Researcher: A tryptophan sits among the helices of this site, surrounded by greasy side chains with charged ones at the margins. It belongs to a RelA/SpoT domain-containing protein from Raineyella antarctica, and the binder is a 66-residue minibinder.

The target sequence is: MVTANVALRQMCRRLGLNAKVTQRLKRMETIRDKLLREPGLNLDRMQDFGGCRVIVPTIEDAYRLRDRILRRHPDARVKDYVAEPRGSGYRAIHVIAEYGLPKKPIEIQIRTPEMHEWADMVERVSGMLGINYKQEGHAEFQLWAKVLSRILELQAAGRPVPEALRENYAAVTQRLFRDLEGR

The starting binder is: MKSKKEKVLAEFMILYSAFRFRPIPFKTEEELDKQLDRLEKSAKKAGLDKSEFKKVKKEIIRLFNR

Co-folded model of the target and the binder:
């Protein structure tokens, strides 16, 4: 039985990509948090039940891998959060393709190292601060993370970071630490 | 609501990320020192292992000086 993890490792090897592939199983806590944040979503239709994460060196490599997956799985669905980042600042390429017997949808998250570092930090900090649907949001952290993501996006594209954005980043960082002190 | 330990660890992760990536959002070493002193006091009050926050603090200082 060829799992998504095995197929992705073989595919990365054939593309000559220095990639790190990990299997990601959704934990019940993560699934519960997503259901709470997205009214109308249910478990029968969640594409996050099982998945893989692939860390590739560059955005170009991420698109190369996406295209290779689409050739093998022409009916796969793609969510391009590099072209259109999520409101939180999350950037990745998601490909949903079927693997195994019986065939099941697997969400493949393709990230560069800096996209992964950002996403891992946000997930861990959110968990530590208790950010969820019922809590008064840590709006300063969410804004800070979004501003940081924009800076990282520009740098990944080889574009300069405008001075206004640098100043905003400094300002939201100061507000974030003042907010954390007062908690 | 998470524990005081988790809040302090989150603050260290935020500070670390602010220096791991460029540009650095603090303009002076005094601003960095102020935040590190505050977090170190909070970590001691929360009962965090001294070796854990010392390691993170050292790395943040290294990143600031690069």
């Amino acid at each position: 039985m060829v799992t998504a993890n095995v197929a992705l490792r073989q595919m990365c090897r054939r593309l000559g990509l220095n990639a790190k592939v990990t299997q990601r199983l959704k934990r019940m806590e993560t699934i519960r948090d997503k259901l709470l944040r997205e009214p109308g979503l249910n478990l029968d239709r969640m594409q996050d039940f099982g998945g893989c994460r692939v860390i590739v060196p560059t955005i170009e490599d991420a698109y190369r891998l996406r295209d290779r997956i689409l050739r093998r799985h022409p009916d796969a669905r793609v969510k391009d959060y590099v072209a259109e980042p999520r409101g939180s600042g999350y950037r990745a390429i998601h490909v949903i393709a079927e693997y195994g017997l019986p065939k099941k949808p697997i969400e493949i998250q393709i990230r560069t190292p800096e996209m992964h570092e950002w996403a891992d930090m946000v997930e861990r900090v959110s968990g530590m601060l208790g950010i969820n649907y019922k809590q008064e949001g840590h709006a300063e952290f969410q804004l800070w993370a979004k501003v940081l993501s924009r800076i990282l996006e520009l740098q990944a594209a080889g574009r300069p970071v405008p001075e206004a954005l640098r100043e905003n980043y400094a300002a939201v960082t100061q507000r974030l630490f003042r907010d954390l002190e007062g908690r | 609501m998470k524990s005081k330990k988790e809040k302090v660890l989150a603050e260290f992760m935020i500070l670390y990320s602010a220096f791991r990536f460029r540009p650095i959002p603090f303009k002076t070493e005094e601003e960095l020192d102020k935040q590190l002193d505050r977090l170190e006091k909070s970590a001691k009050k929360a009962g965090l292992d001294k070796s854990e926050f010392k390691k993170v603090k050292k790395e943040i200082i290294r990143l600031f000086n690069r």

Modeller: That tryptophan is the target's Trp144, which the binder's first helix lies against. All the structures and outcomes here are computed, and none is measured.

Researcher: Could S42M boost binding to the target?

Modeller: No, it is predicted to reduce binding. Position 42, in the binder's second helix, makes no lasting contact as serine or methionine. Elsewhere, binder Met13 gains the target's Met121 and binder Phe26 loses its Phe177, but the contacts don't really explain the decline.

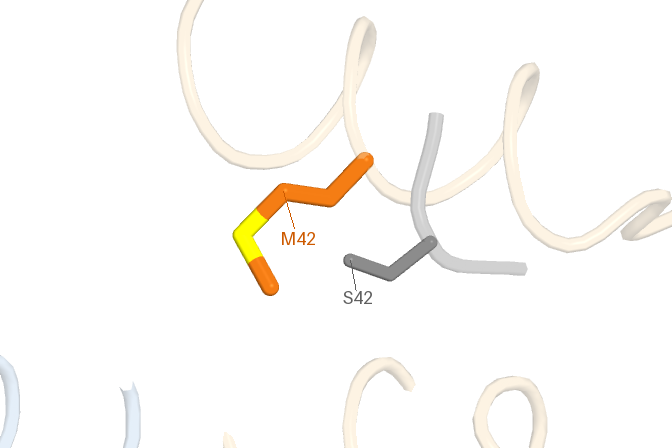
S42M, with the old side chain gray and the new one orange; target residues would be blue, but none is near enough to draw. Here and below, any dashes link polar atoms that lie close in one sampled model; the discussion ignores those that don't recur across predictions.

Researcher: Would M13E hurt the binder's grip?

Modeller: No, the predicted grip improves. Met13, in the first helix, rests against the target's Arg124, Val125 and Met128. Glutamate gives up Met128, keeps Val125 and forms a salt bridge with Arg124. A negative charge probably suits that arginine better than a greasy chain does. M13E is carried forward.

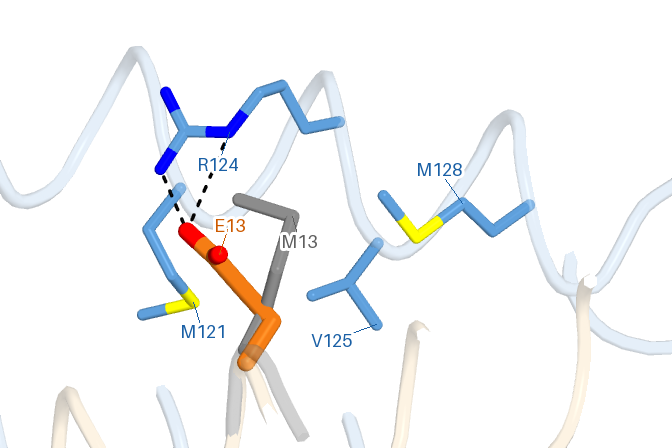
M13E beside the target's Met121, Arg124, Val125 and Met128.

Researcher: What's the effect of I14V?

Modeller: Negative, by prediction. The binder's Ile14 sits in a hydrophobic cluster formed by the target's Val125, Phe141, Trp144, Leu176 and Phe177. Valine, one carbon smaller, no longer reaches Phe141 in this design, which may account for the loss. Isoleucine stays.

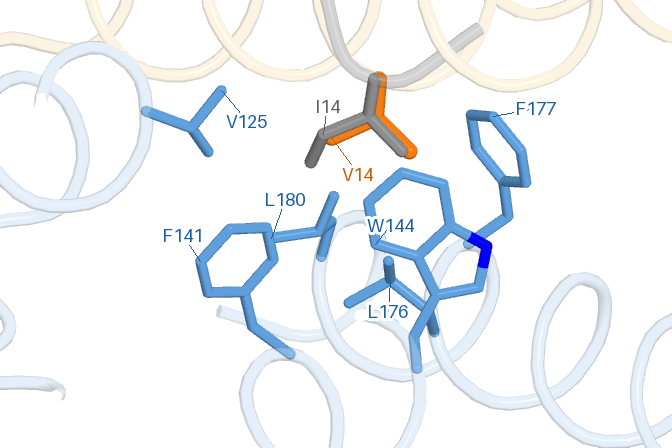
I14V among the target's Val125, Phe141, Trp144, Leu176, Phe177 and Leu180.

Researcher: True or false: with E6N+R20V+P23V+Q35I, the binder no longer binds as well as the best design so far.

Modeller: False; it is predicted to bind better, in a shifted pose. Asn6 keeps the glutamate's contact with the target's Met128 and adds a hydrogen bond to its backbone. Val20 trades a salt bridge with the target's Glu117 for contact with its Met28.

In the binder's loop, Pro23 touches the target's Ile151 and Arg166, whereas Val23 meets Leu148, Ile151 and Tyr169, with a backbone hydrogen bond to that tyrosine. Ile35 only grazes the target's Phe177, which the glutamine lay against. No single mutation can take the credit, and all four are kept.

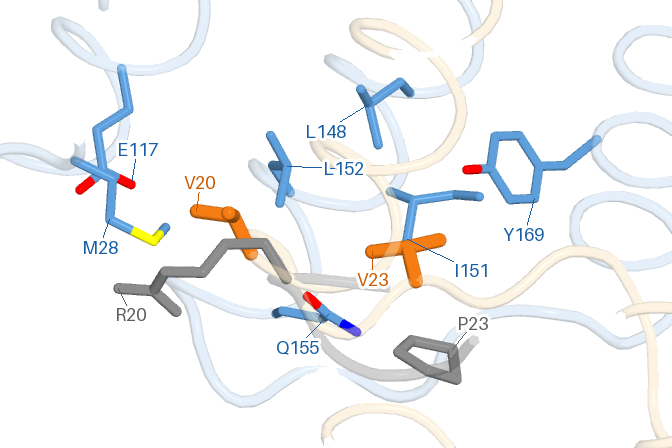
P23V and R20V, with the old binder laid onto the new pose, near the target's Met28, Glu117, Leu148, Ile151 and Tyr169.

Researcher: Characterise the binding outcome of E13D+L15E+R38A+V56Q.

Modeller: Severely impaired, in the prediction. No reliable placement emerges, so only the old contacts offer clues. Aspartate shortens the side chain that bridges to the target's Arg124, and alanine removes the binder's salt bridge to its Glu181. Glu15 brings a charge near the target's Phe177, while Gln56 replaces a third-helix valine that touches its Ile31 and Lys34. Any of these could contribute.

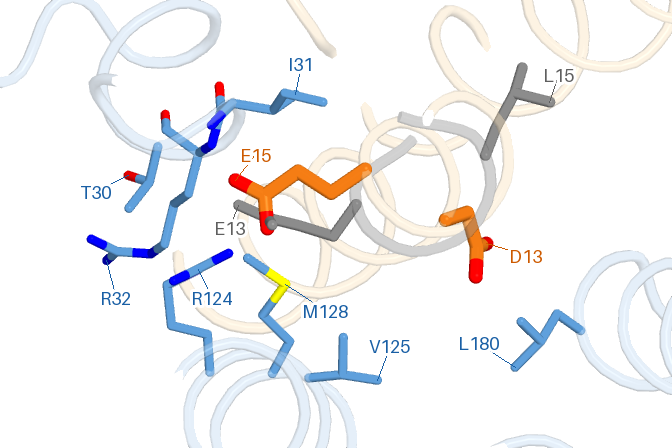
E13D and L15E, laid onto the earlier design's pose, near the target's Ile31, Arg124, Val125, Met128 and Leu180.

Researcher: Would E13G+L15V+F21K+E52W disrupt binding?

Modeller: Yes, predicted binding falls sharply, with no convincing pose. The binder's Phe21 fits against the target's Glu117, Trp118, Leu148 and Leu152, a largely greasy patch that probably suits lysine poorly. Glycine removes the bridge to the target's Arg124 and tends to loosen helices. Trp52 forfeits a bridge to its Arg37, and Val15 shrinks a marginal contact. Their effects can't be separated.

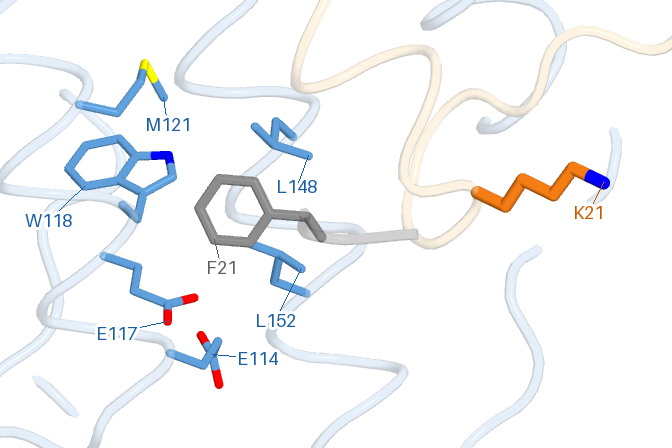
F21K, laid onto the earlier design's pose, beside the target's Glu117, Trp118, Met121, Leu148 and Leu152.

Researcher: Could N6D+I14N+P25M+I35L strengthen binding?

Modeller: No, it is expected to weaken binding greatly, and the binder finds no dependable position. Asn14 is a plausible suspect, since it would put a polar amide in the cluster around the target's Trp144. But Asp6 also loses the amide group that can donate a hydrogen bond to the target's Met128 backbone, and Met25 replaces a rigid proline lying on its Tyr169 and Thr173. Leu35 alters only a glancing contact.

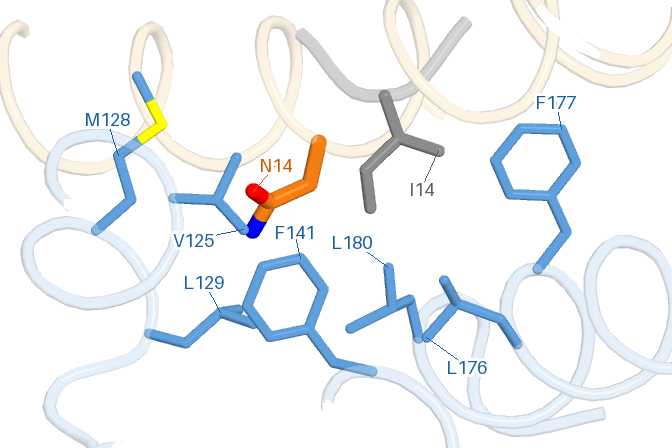
I14N, laid onto the earlier design's pose, among the target's Val125, Phe141, Leu176 and Phe177.

Researcher: Would the E11Q+I14V+Y16N+V23P mutant hurt the grip?

Modeller: Yes, the modelled grip is much weaker. Gln11 ends a close approach between like charges at the target's Glu181, but loses that contact altogether. Val14 misses the target's Val125 and Phe141, Asn16 loses the tyrosine's contacts with its Met28 and Ile31, and Pro23 lets go of its Leu148. Packing thins in several places, so no one mutation can be blamed.

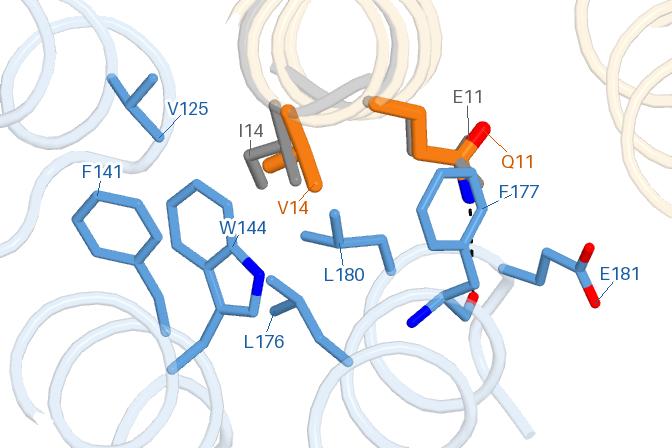
I14V and E11Q near the target's Val125, Phe141, Trp144, Phe177 and Glu181.

Researcher: What does V20M do to binding?

Modeller: Neutral, as predicted. The binder's Val20 touches the target's Met28, while methionine finds no steady partner. That contact seems to contribute little. With nothing gained, valine stays.

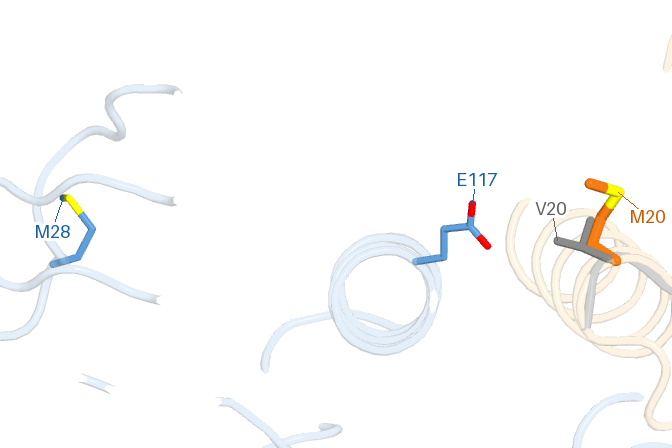
V20M near the target's Met28 and Glu117.

Researcher: True or false: N6V+K7W+L15Y+D49W binds less well than the best design so far.

Modeller: True, it is predicted to bind far less well, with no trustworthy pose. Valine can't make Asn6's side-chain hydrogen bond to the target's Met128. Trp7 and Tyr15 add bulk near its Leu180 and Phe177, and Trp49 gives up a loop salt bridge to its Arg37. Crowding and lost polar contacts are both possible causes.

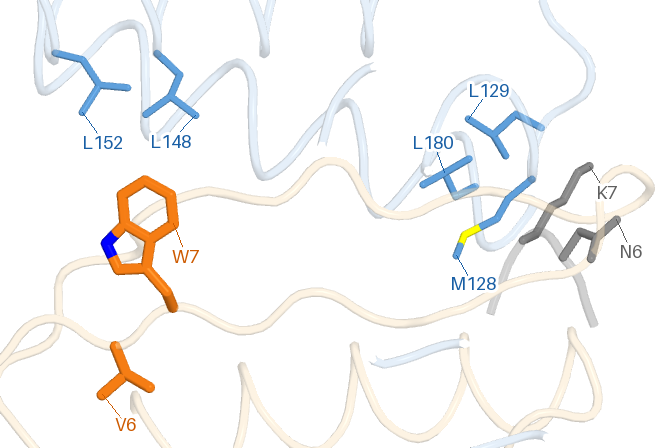
K7W and N6V, laid onto the earlier design's pose, with the target's Met128, Leu129 and Leu180.

Researcher: How would you characterise V23A?

Modeller: Essentially unchanged predicted binding. Alanine loses the target's Leu148 and Ile151, but still touches Tyr169 and keeps the backbone hydrogen bond to it. Elsewhere, binder Lys7 and Arg22 gain hydrogen bonds while Asn6 loses one. The backbone may matter more than side-chain size here, or the changes may offset each other. Val23 remains.

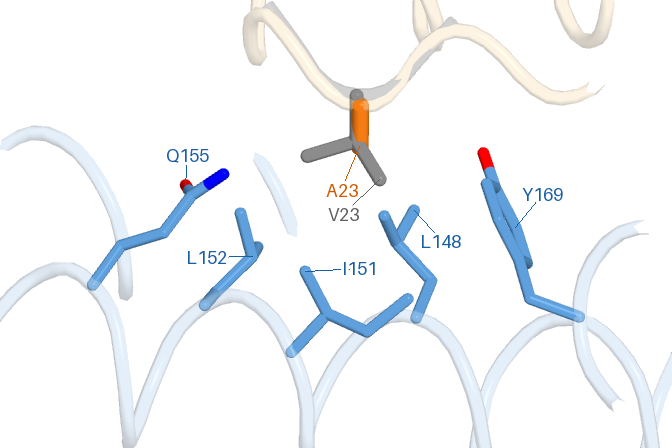
V23A beside the target's Leu148, Ile151, Leu152, Gln155 and Tyr169.

Researcher: Would I14V alone, on the best design so far, disrupt binding?

Modeller: No, it enhances predicted binding and is carried forward. This time valine keeps the target's Phe141, Trp144, Leu176 and Phe177, losing only Val125. Binder Arg38 also gains contact with the target's Arg183, despite their like charges. The contacts don't fully explain the gain, but the pose has shifted since this mutation first appeared, and valine may now sit better. A substitution's effect can depend on the surrounding design.

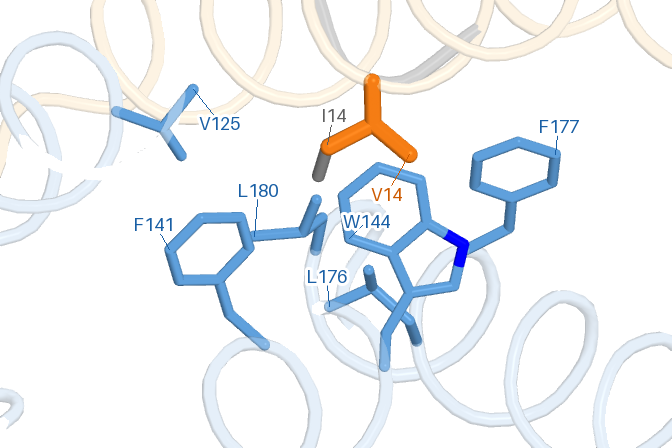
I14V among the target's Val125, Phe141, Trp144, Leu176, Phe177 and Leu180.

Researcher: Could R38Y boost binding?

Modeller: No, predicted binding drops steeply. Arg38, in the binder's second helix, forms a salt bridge with the target's Glu181 and touches its Arg183. Tyrosine still touches Glu181 but has no charge to pair with it. Binder Asn6 also loses its hydrogen bond, and Glu11 leaves the target's Phe177. The salt bridge likely helps seat the whole binder.

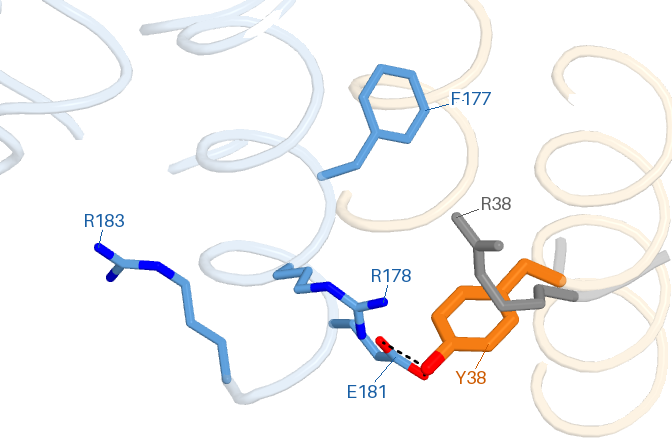
R38Y near the target's Phe177, Arg178, Glu181 and Arg183.

Researcher: Would E11K+E13D+Y16W+F21M hurt the grip?

Modeller: Yes, the computed grip is far weaker. Lys11 turns a like-charge pairing with the target's Glu181 into a salt bridge, and Asp13 still bridges to its Arg124. Trp16 brushes the target's Glu117, where tyrosine now has no steady partner, and Met21 keeps all of the phenylalanine's neighbours. Binder Arg38 loses the target's Arg183, but the contacts hardly explain so large a fall. Methionine may fill the space less well than a ring, though this mutant can't establish that.

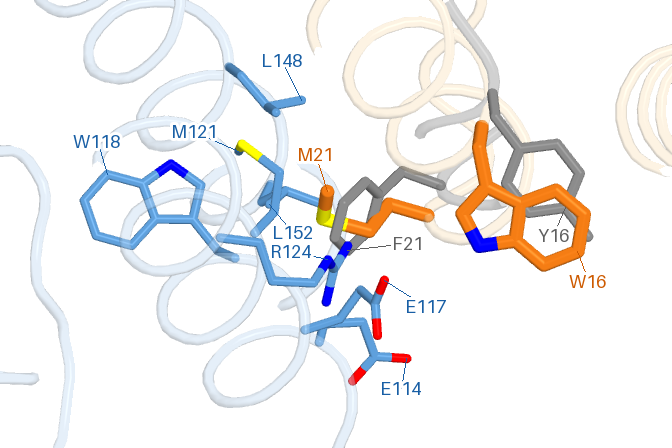
F21M and Y16W near the target's Glu117, Trp118, Arg124, Leu148 and Leu152.

Researcher: And the effect of A10F?

Modeller: Negative, and strongly so in the prediction. The binder's Ala10 touches only the target's Leu129, while phenylalanine also reaches Val125, Phe141, Leu176 and Leu180. Yet binder Asn6 stops packing against the target's Met128, and Glu11 leaves its Glu181. The ring probably wedges the first helix out of place, despite its extra contacts.

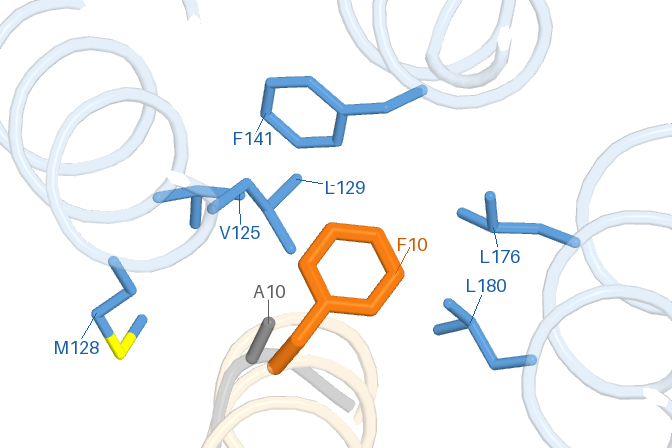
A10F among the target's Val125, Met128, Leu129, Phe141, Leu176 and Leu180.

Researcher: Which design is best overall?

Modeller: The one carrying E6N+M13E+I14V+R20V+P23V+Q35I. It is predicted to bind far better than the start, with a confidently modelled interface.

Its sequence is: MKSKKNKVLAEFEVLYSAFVFRVIPFKTEEELDKILDRLEKSAKKAGLDKSEFKKVKKEIIRLFNR

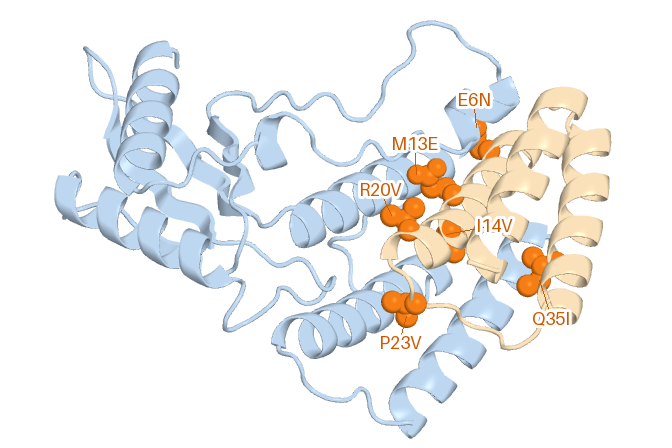
The final complex, with the target pale blue, the binder pale orange and side chains that differ from the start as orange spheres.

Researcher: So what does this target want from a binder?

Modeller: The predictions favor a helix that lays compact hydrophobic side chains into the greasy centre. That means alanine at binder position 10, against the target's Leu129, and a branched residue at 14, against its Phe141, Trp144, Leu176 and Phe177, with valine preferred in the final pose. They also favor complementary charges at the margins: binder Glu13 for the target's Arg124, and binder Arg38 for its Glu181.

The best design also sets Phe21 against the target's Trp118, Leu148 and Leu152, and bonds Asn6 to its Met128 backbone, though neither position is changed in isolation. Binder position 20 accepts valine or methionine, and 23 accepts valine or alanine, both keeping the backbone bond to the target's Tyr169.

The predictions argue against a bulky ring at binder position 10 and against giving up the charge at 38. Polar side chains at 14 or 21 also look risky, although that evidence comes only from combined mutations.